User: What chemical problem does a nanobody face on this peptide deformylase from the Parcubacteria group?

Target: MLVKIIRLCNAVSCMIFGTKILQLIYEPDEQLHVSCAPVEKSQLEDKQLRQFFIHLRATMKQAKGVGIAAPQVGNLIRACWVSTHGKDAILLINPVIVVRSHDSVWGEEGCLSIPGVFGEVLRAKTVDIEYWDSHGDNHRMYAEDFLARVIQHEIDHLDGVLFTSKARNVYHV

Starting nanobody: QVQLQESGGGLVQAGGSLRLSCAVSGIIFSEYIMYWYRQAPGKQRELVAIITVLGGAGYADSAKGRFTISRDNTKNTVYLQMDNLKPEDTAVYYCNAKGSSGEYWGQGTQVTVSS

Backbone model:
């Protein structure tokens, strides 16, 4: 039976890799409304934290999101994953926007922590950010358009700011 | 019987520091998210800081950069280090524990910051 084979493969694959799908935090949970503490370099040696980043990425992918921030799963640290359509996700630890363009663009946003709610948010068209990778090494990245929007959205989560506080034309589906 | 006991409050000059402690008994402390709240006279109780079971910490805007929450699971104690205190920080500070089996509050400790 086709259905039996498909279910067995999915179950075995999940158990073999030990990757977990973390539970999302939803409004009005207070964990979404605080500024997260930075990650310390010594914490990056902790196997549990490294495994957490793997679980966080898997949670984003399962929810079909283009970004996820650690507070959205109840871990109050300054870390997020961002992705572009068709590309691998990038882990940003302690990300900081160092330059924002003067040009700004309205665009539609939604949030995994506020299901069914959408609105238009004004974001800088481009940003330059600094961040750590999983080894604690510093990087700089230039982002524009959709990726710049995702980065700004996820950094707001680390500061306890939800898109709905900046949105216009908010609607529910 | 669950008990949360705050200590370390008192009178301090503006610009000074205090360290609050909250000793917890009657629960499996390592499984609880720990919170500090405060309430000034005539105001609503407000969140100050959260520390999760994994040790991640979050701060309200009023505390960011000045206060540090930490926990010691071997002593069943959560701490709030408060630096660069301002008269606006004058309040009763409450410890709160939230977990799957319940939510518990301490009785509070007074912090008074004089100008």
């Amino acid at each position: 039976m086709l259905v039996k084979i498909i279910r067995l493969c999915n179950a075995v694959s999940c158990m073999i890799f030990g990757t977990k799908i973390l539970q999302l935090i939803y409004e009005p949970d207070e964990q979404l409304h605080v500024s997260c503490a930075p990650v310390e370099k010594s914490q990056l040696e902790d196997k549990q934290l490294r495994q957490f980043f793997i679980h966080l990425r898997a949670t984003m992918k399962q929810a079909k999101g283009v970004g996820i921030a650690a507070p959205q799963v109840g871990n109050l640290i300054r870390a997020c994953w961002v992705s572009t359509h068709g590309k691998d996700a990038i882990l940003l630890i302690n990300p900081v926007i160092v330059v924002r363009s003067h040009d700004s663009v309205w665009g539609e946003e939604g949030c995994l922590s506020i299901p069914g709610v959408f609105g238009e948010v004004l974001r800088a068209k481009t940003v330059d950010i600094e961040y750590w990778d999983s080894h604690g090494d510093n990087h700089r990245m230039y982002a524009e358009d959709f990726l710049a929007r995702v980065i700004q959205h996820e950094i707001d989560h680390l500061d306890g700011v939800l898109f709905t506080s900046k949105a216009r034309n908010v609607y529910h589906v | 019987q669950v008990q949360l006991q705050e200590s370390g409050g008192g009178l301090v000059q503006a610009g000074g520091s205090l360290r609050l402690s909250c000793a917890v008994s009657g629960i499996i402390f390592s499984e609880y998210i720990m919170y500090w709240y405060r309430q000034a006279p005539g105001k609503q109780r407000e969140l100050v800081a959260i520390i999760t079971v994994l040790g991640g910490a979050g701060y309200a805007d009023s505390a960011k950069g000045r206060f540090t929450i930490s926990r010691d699971n071997t002593k069943n104690t959560v701490y709030l280090q408060m630096d660069n205190l301002k008269p606006e920080d004058t309040a009763v500070y409450y410890c709160n524990a939230k977990g799957s089996s319940g939510e518990y509050w301490g009785q509070g400790t007074q912090v008074t910051v004089s100008s």

Model: The site is mostly loop, flanked by helices, and mixes greasy side chains with charged groups and exposed backbone. A binder has to cover the greasy parts while replacing the hydrogen bonds that the polar parts make with water. All structures and changes in binding here are computed predictions, not laboratory measurements.

With each chain numbered sequentially, the binder's CDR2 lies along the target's loops at V34 to A37 and N75 to L76. The target's E30 takes a hydrogen bond from framework residue Y37 and forms a salt bridge with K98 of CDR3.

User: The starting nanobody is the running best, and each mutation is in the binder. What happens with T52I and G58S?

Model: The pair is predicted to be very damaging. In CDR2, T52 rests against the target's L76, and G58 grazes V34, S35, C36 and L76. The candidate has no reliable placement on the target, so its new contacts are unknown, and neither mutation can be singled out.

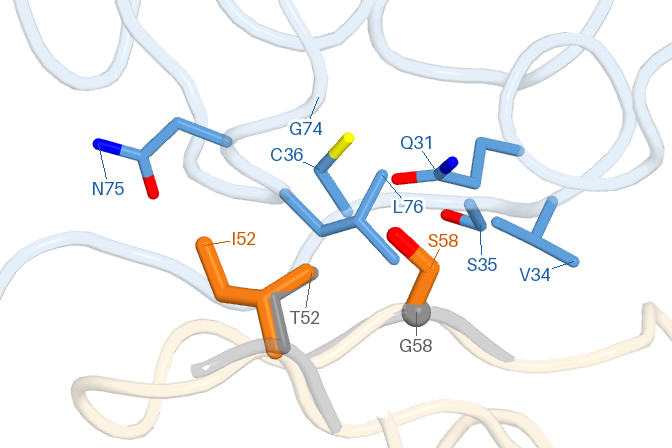
T52I and G58S near the target's V34, S35 and L76, with old side chains gray, new ones orange and target residues blue. The close-ups each come from a single predicted structure, whose polar contacts are dashed; the description keeps to bonds found in a majority of the models.

User: What about G56L with A57W?

Model: This candidate is predicted to bind far more weakly. G56 skims the target's N75, L76 and I77, while A57 makes backbone hydrogen bonds with A37 and L76. No clear binding arrangement survives, perhaps because the added bulk holds the backbones apart.

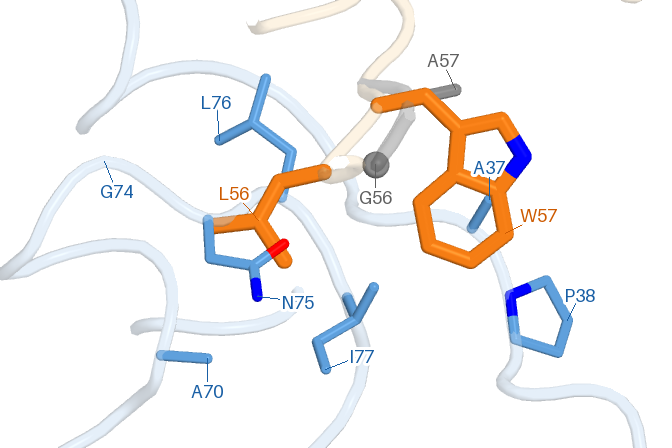
G56L and A57W beside the target's A37, N75, L76 and I77.

User: And I28T with A57R?

Model: Together they are predicted to be advantageous, and both enter the running best. Position 28, in CDR1, has no lasting contact with the target as either residue. R57 keeps alanine's backbone hydrogen bonds and also lies against the target's A37. Arginine's long carbon stem suits such a contact, but the paired change leaves the credit unassigned.

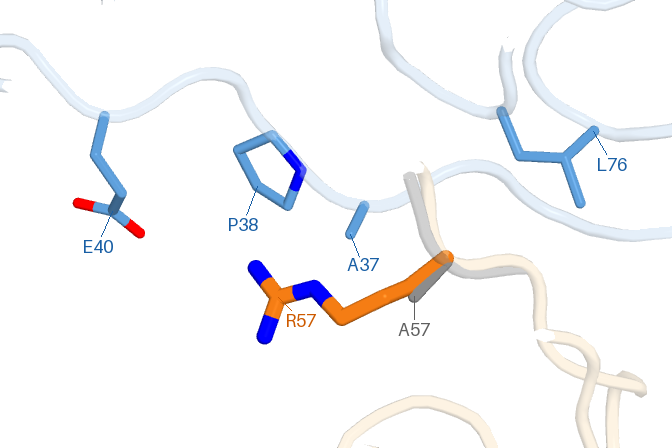
A57R with the target's A37, P38, E40 and L76.

User: How does G58W fare?

Model: Much weaker binding is predicted. Glycine sits lightly against the target's V34 to C36 and L76, and with tryptophan the complex becomes uncertain. The large ring probably has no room between those loops.

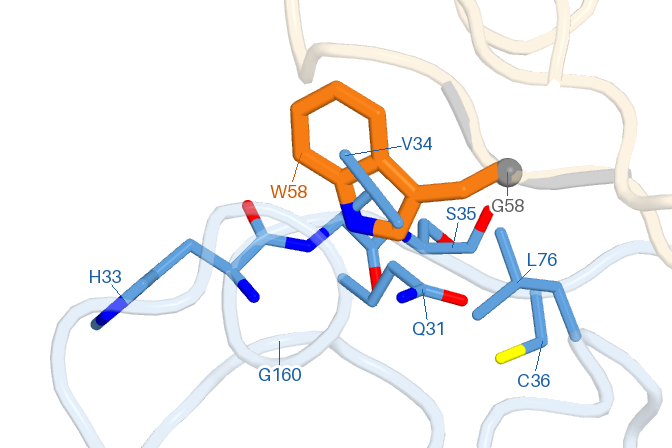
G58W among the target's V34, S35, C36 and L76.

User: What do Y35S and S100G do?

Model: They are predicted to be highly damaging. Y35, in CDR1, only brushes the target's E30, and S100, in CDR3, has no consistent contact. The candidate finds no dependable fit, which those sparse contacts do not explain.

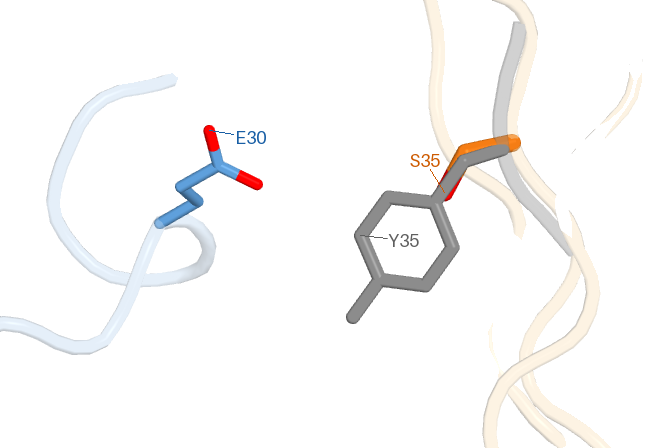
Y35S next to the target's E30.

User: What about T52D?

Model: It is predicted to bind far more tightly, and D52 joins T28 and R57 in the running best. Threonine leans on the target's L76, whereas aspartate hydrogen-bonds to that residue's backbone. A short side chain with strong acceptors suits an exposed backbone NH, which plausibly accounts for the gain.

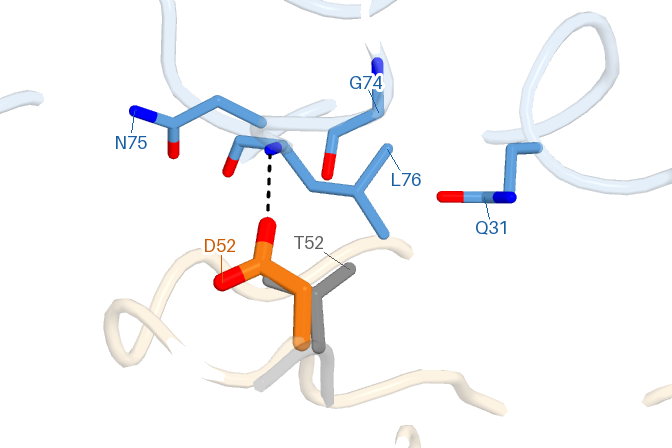
T52D with the target's Q31, G74, N75 and L76.

User: How about L54S with G58R?

Model: The combination is predicted to be severely damaging. L54, in CDR2, covers the target's N75, and G58 lies by the V34 to C36 loop. With no trustworthy structure for the candidate, lost cover from serine and crowding from arginine both remain possible.

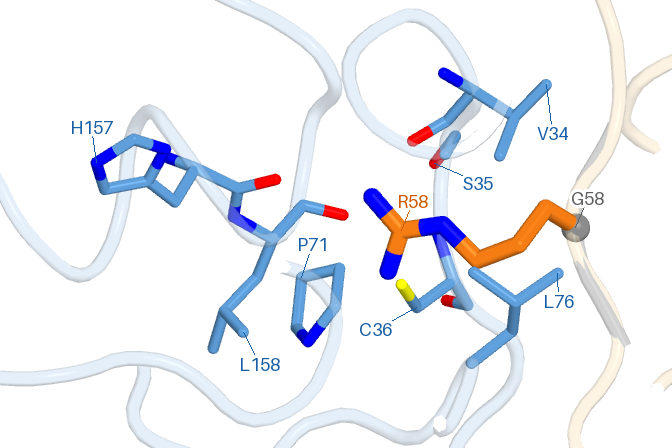
G58R near the target's V34, S35, C36 and L76.

User: What does G56N do?

Model: Binding is predicted to be far weaker. Glycine's light contact with the target's N75 to I77 gives way to an ill-defined complex. Asparagine can adopt many of glycine's unusual backbone angles, so lack of space may matter more here than backbone shape.

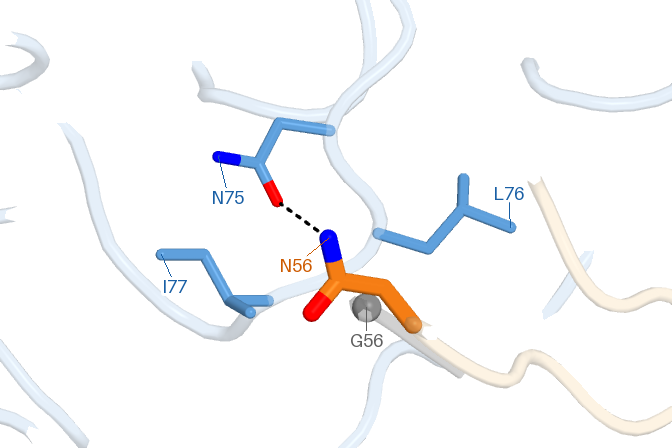
G56N beside the target's N75, L76 and I77.

User: And R57P?

Model: Proline is predicted to be very damaging. R57 pairs its backbone with the target's A37 and L76, and the candidate has no settled position. Proline lacks a backbone NH and stiffens the chain, so it probably cannot sustain that pairing.

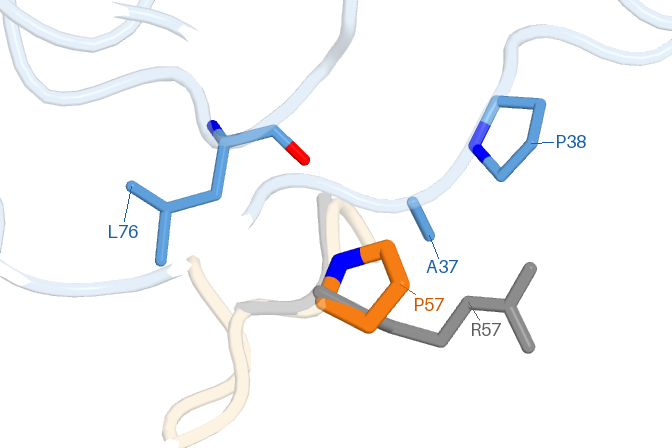
R57P with the target's A37, P38 and L76.

User: What happens with G58Y and K98I?

Model: This candidate is predicted to bind much more weakly. Tyrosine puts a ring where glycine grazes the target's V34 to C36, and isoleucine removes the charge that pairs with the target's E30. Either could explain why no convincing complex emerges.

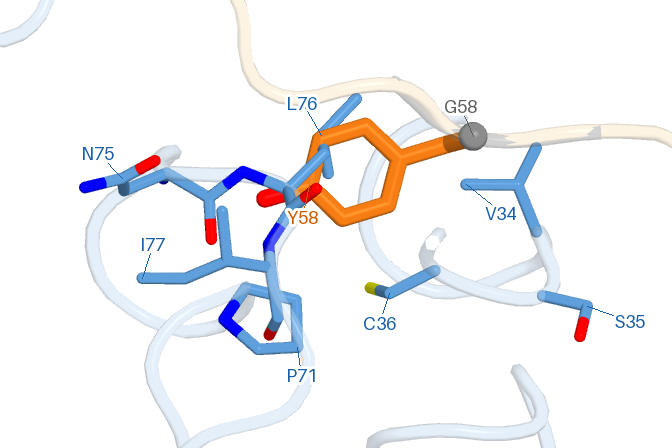
G58Y among the target's V34, S35, C36 and L76.

User: What about L54Y together with G56N?

Model: A large loss of binding is predicted. Both original residues touch the target's N75, but where their replacements sit is unclear. G56N does similar harm alone, so this says little about tyrosine.

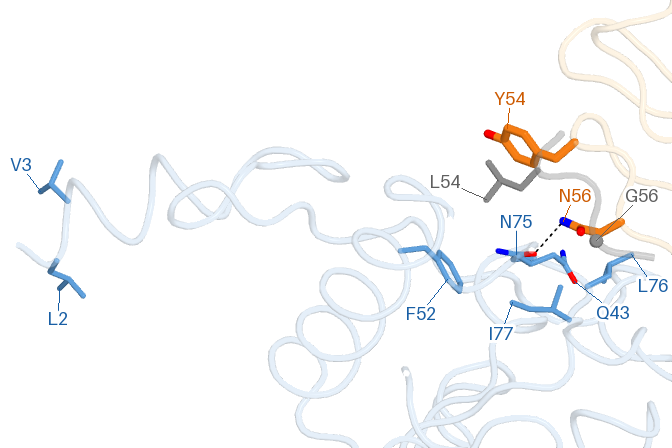
L54Y and G56N near the target's V3, N75, L76 and I77.

User: How does Y59K fare?

Model: It is predicted to be strongly damaging. Y59, in CDR2, shares a backbone hydrogen bond with the target's S35. Lysine could make the same bond, so that contact does not explain why the placement becomes unreliable. The ring may help support the binder's own structure.

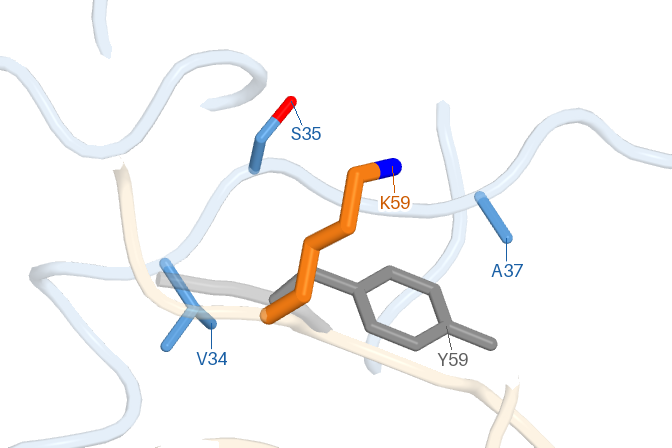
Y59K beside the target's V34, S35 and A37.

User: And L54Y by itself?

Model: The candidate is predicted to bind more weakly. Tyrosine lies against the target's N75, as leucine does, but the binder's framework K64 now comes close to the target's R78. The larger ring may shift the fit and bring those positive charges together.

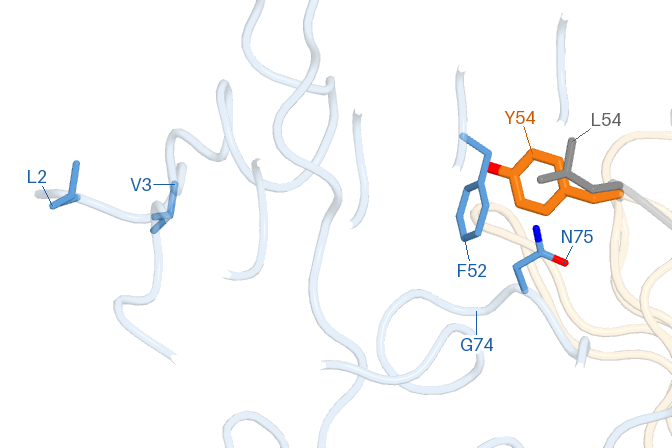
L54Y with the target's L2, V3, F52 and N75.

User: What does G58A do?

Model: It is predicted to be very damaging. Adding just a methyl group beside the target's V34 to C36 and L76 leaves no credible arrangement. Taken with the other replacements here, this suggests that the position needs glycine's tiny size or its backbone freedom.

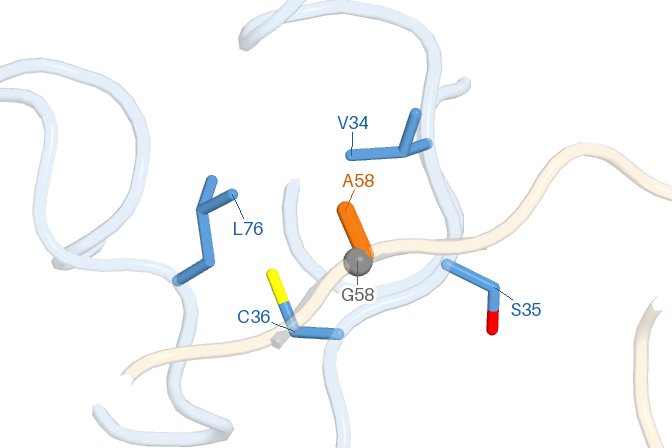
G58A among the target's V34, S35, C36 and L76.

User: What about E31Q?

Model: Weaker binding is predicted. This CDR1 position has no persistent target contact as glutamate or glutamine, so contacts offer no explanation. The lost negative charge might matter at longer range.

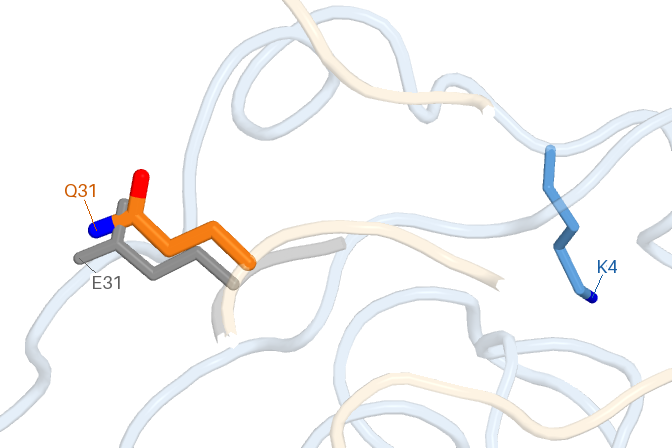
E31Q and the target's K4.

User: How do D52T and R57P fare together?

Model: They are predicted to be highly damaging. Threonine removes the carboxylate that bonds to the target's L76 backbone, and proline interferes where R57 pairs with A37 and L76. The complex is unresolved, in keeping with each position's earlier behavior.

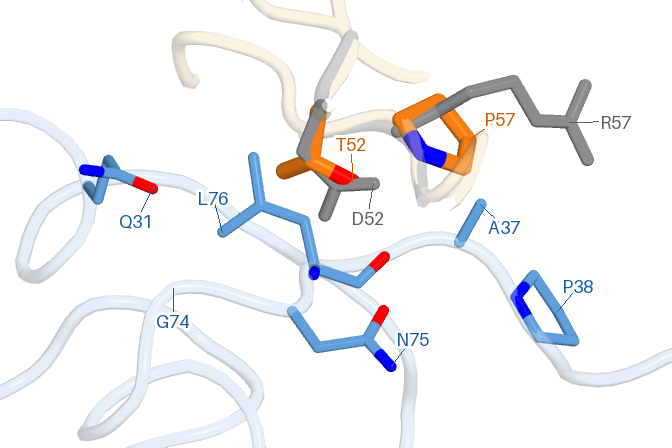
D52T and R57P near the target's Q31, A37 and L76.

User: And D52T with G56S?

Model: This candidate is predicted to bind far more weakly. T52 rests on the target's L76 without aspartate's hydrogen bond. S56 goes beyond glycine's light touch, pressing on L76 and bonding to its backbone, but the binder's R57 loses its backbone bond to L76 and its close fit against A37. The new bond apparently cannot repay those losses, though serine's own effect is not isolated.

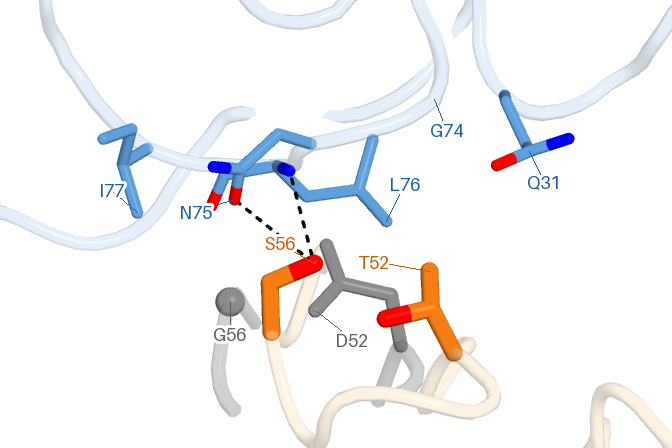
D52T and G56S with the target's Q31, N75, L76 and I77.

User: Which design is best overall?

Model: The one carrying I28T, T52D and A57R. It is predicted to bind far more tightly than the starting nanobody, with a confidently modelled interface.

Final nanobody: QVQLQESGGGLVQAGGSLRLSCAVSGITFSEYIMYWYRQAPGKQRELVAIIDVLGGRGYADSAKGRFTISRDNTKNTVYLQMDNLKPEDTAVYYCNAKGSSGEYWGQGTQVTVSS

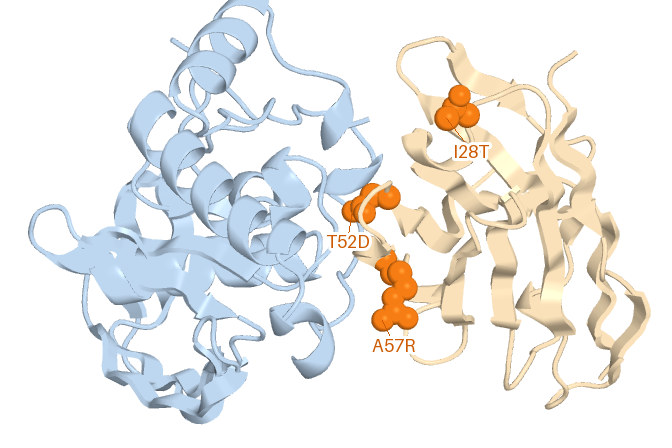
The whole final complex, with the target pale blue, the binder pale orange and the side chains that differ from the start as orange spheres.

User: What does this target want from a binder?

Model: The predictions favor a CDR2 that fits closely against the target's loop backbones. The clearest gain is aspartate at binder position 52, bonding to the target's L76 backbone. Position 57 needs a backbone able to pair with the target's A37 and L76, and arginine serves well. Y59 continues the pairing at the target's S35, where it is favored over lysine. Glycine is favored at binder positions 56 and 58.

Around that core, the binder's hydrophobic I50 covers the target's E30, Q31, V34 and L76, V53 meets V3, and L54 fits N75 better than tyrosine does. The target's E30 is held by the binder's L47, the hydroxyl of Y37 and the positive charge of K98, while the binder's K64 rests on S35. Of these supporting residues, only L54 is tested alone.

The predictions argue against added bulk at binder positions 56 and 58, proline at 57, neutralizing E31, and trading away the backbone pairing for a new side-chain contact.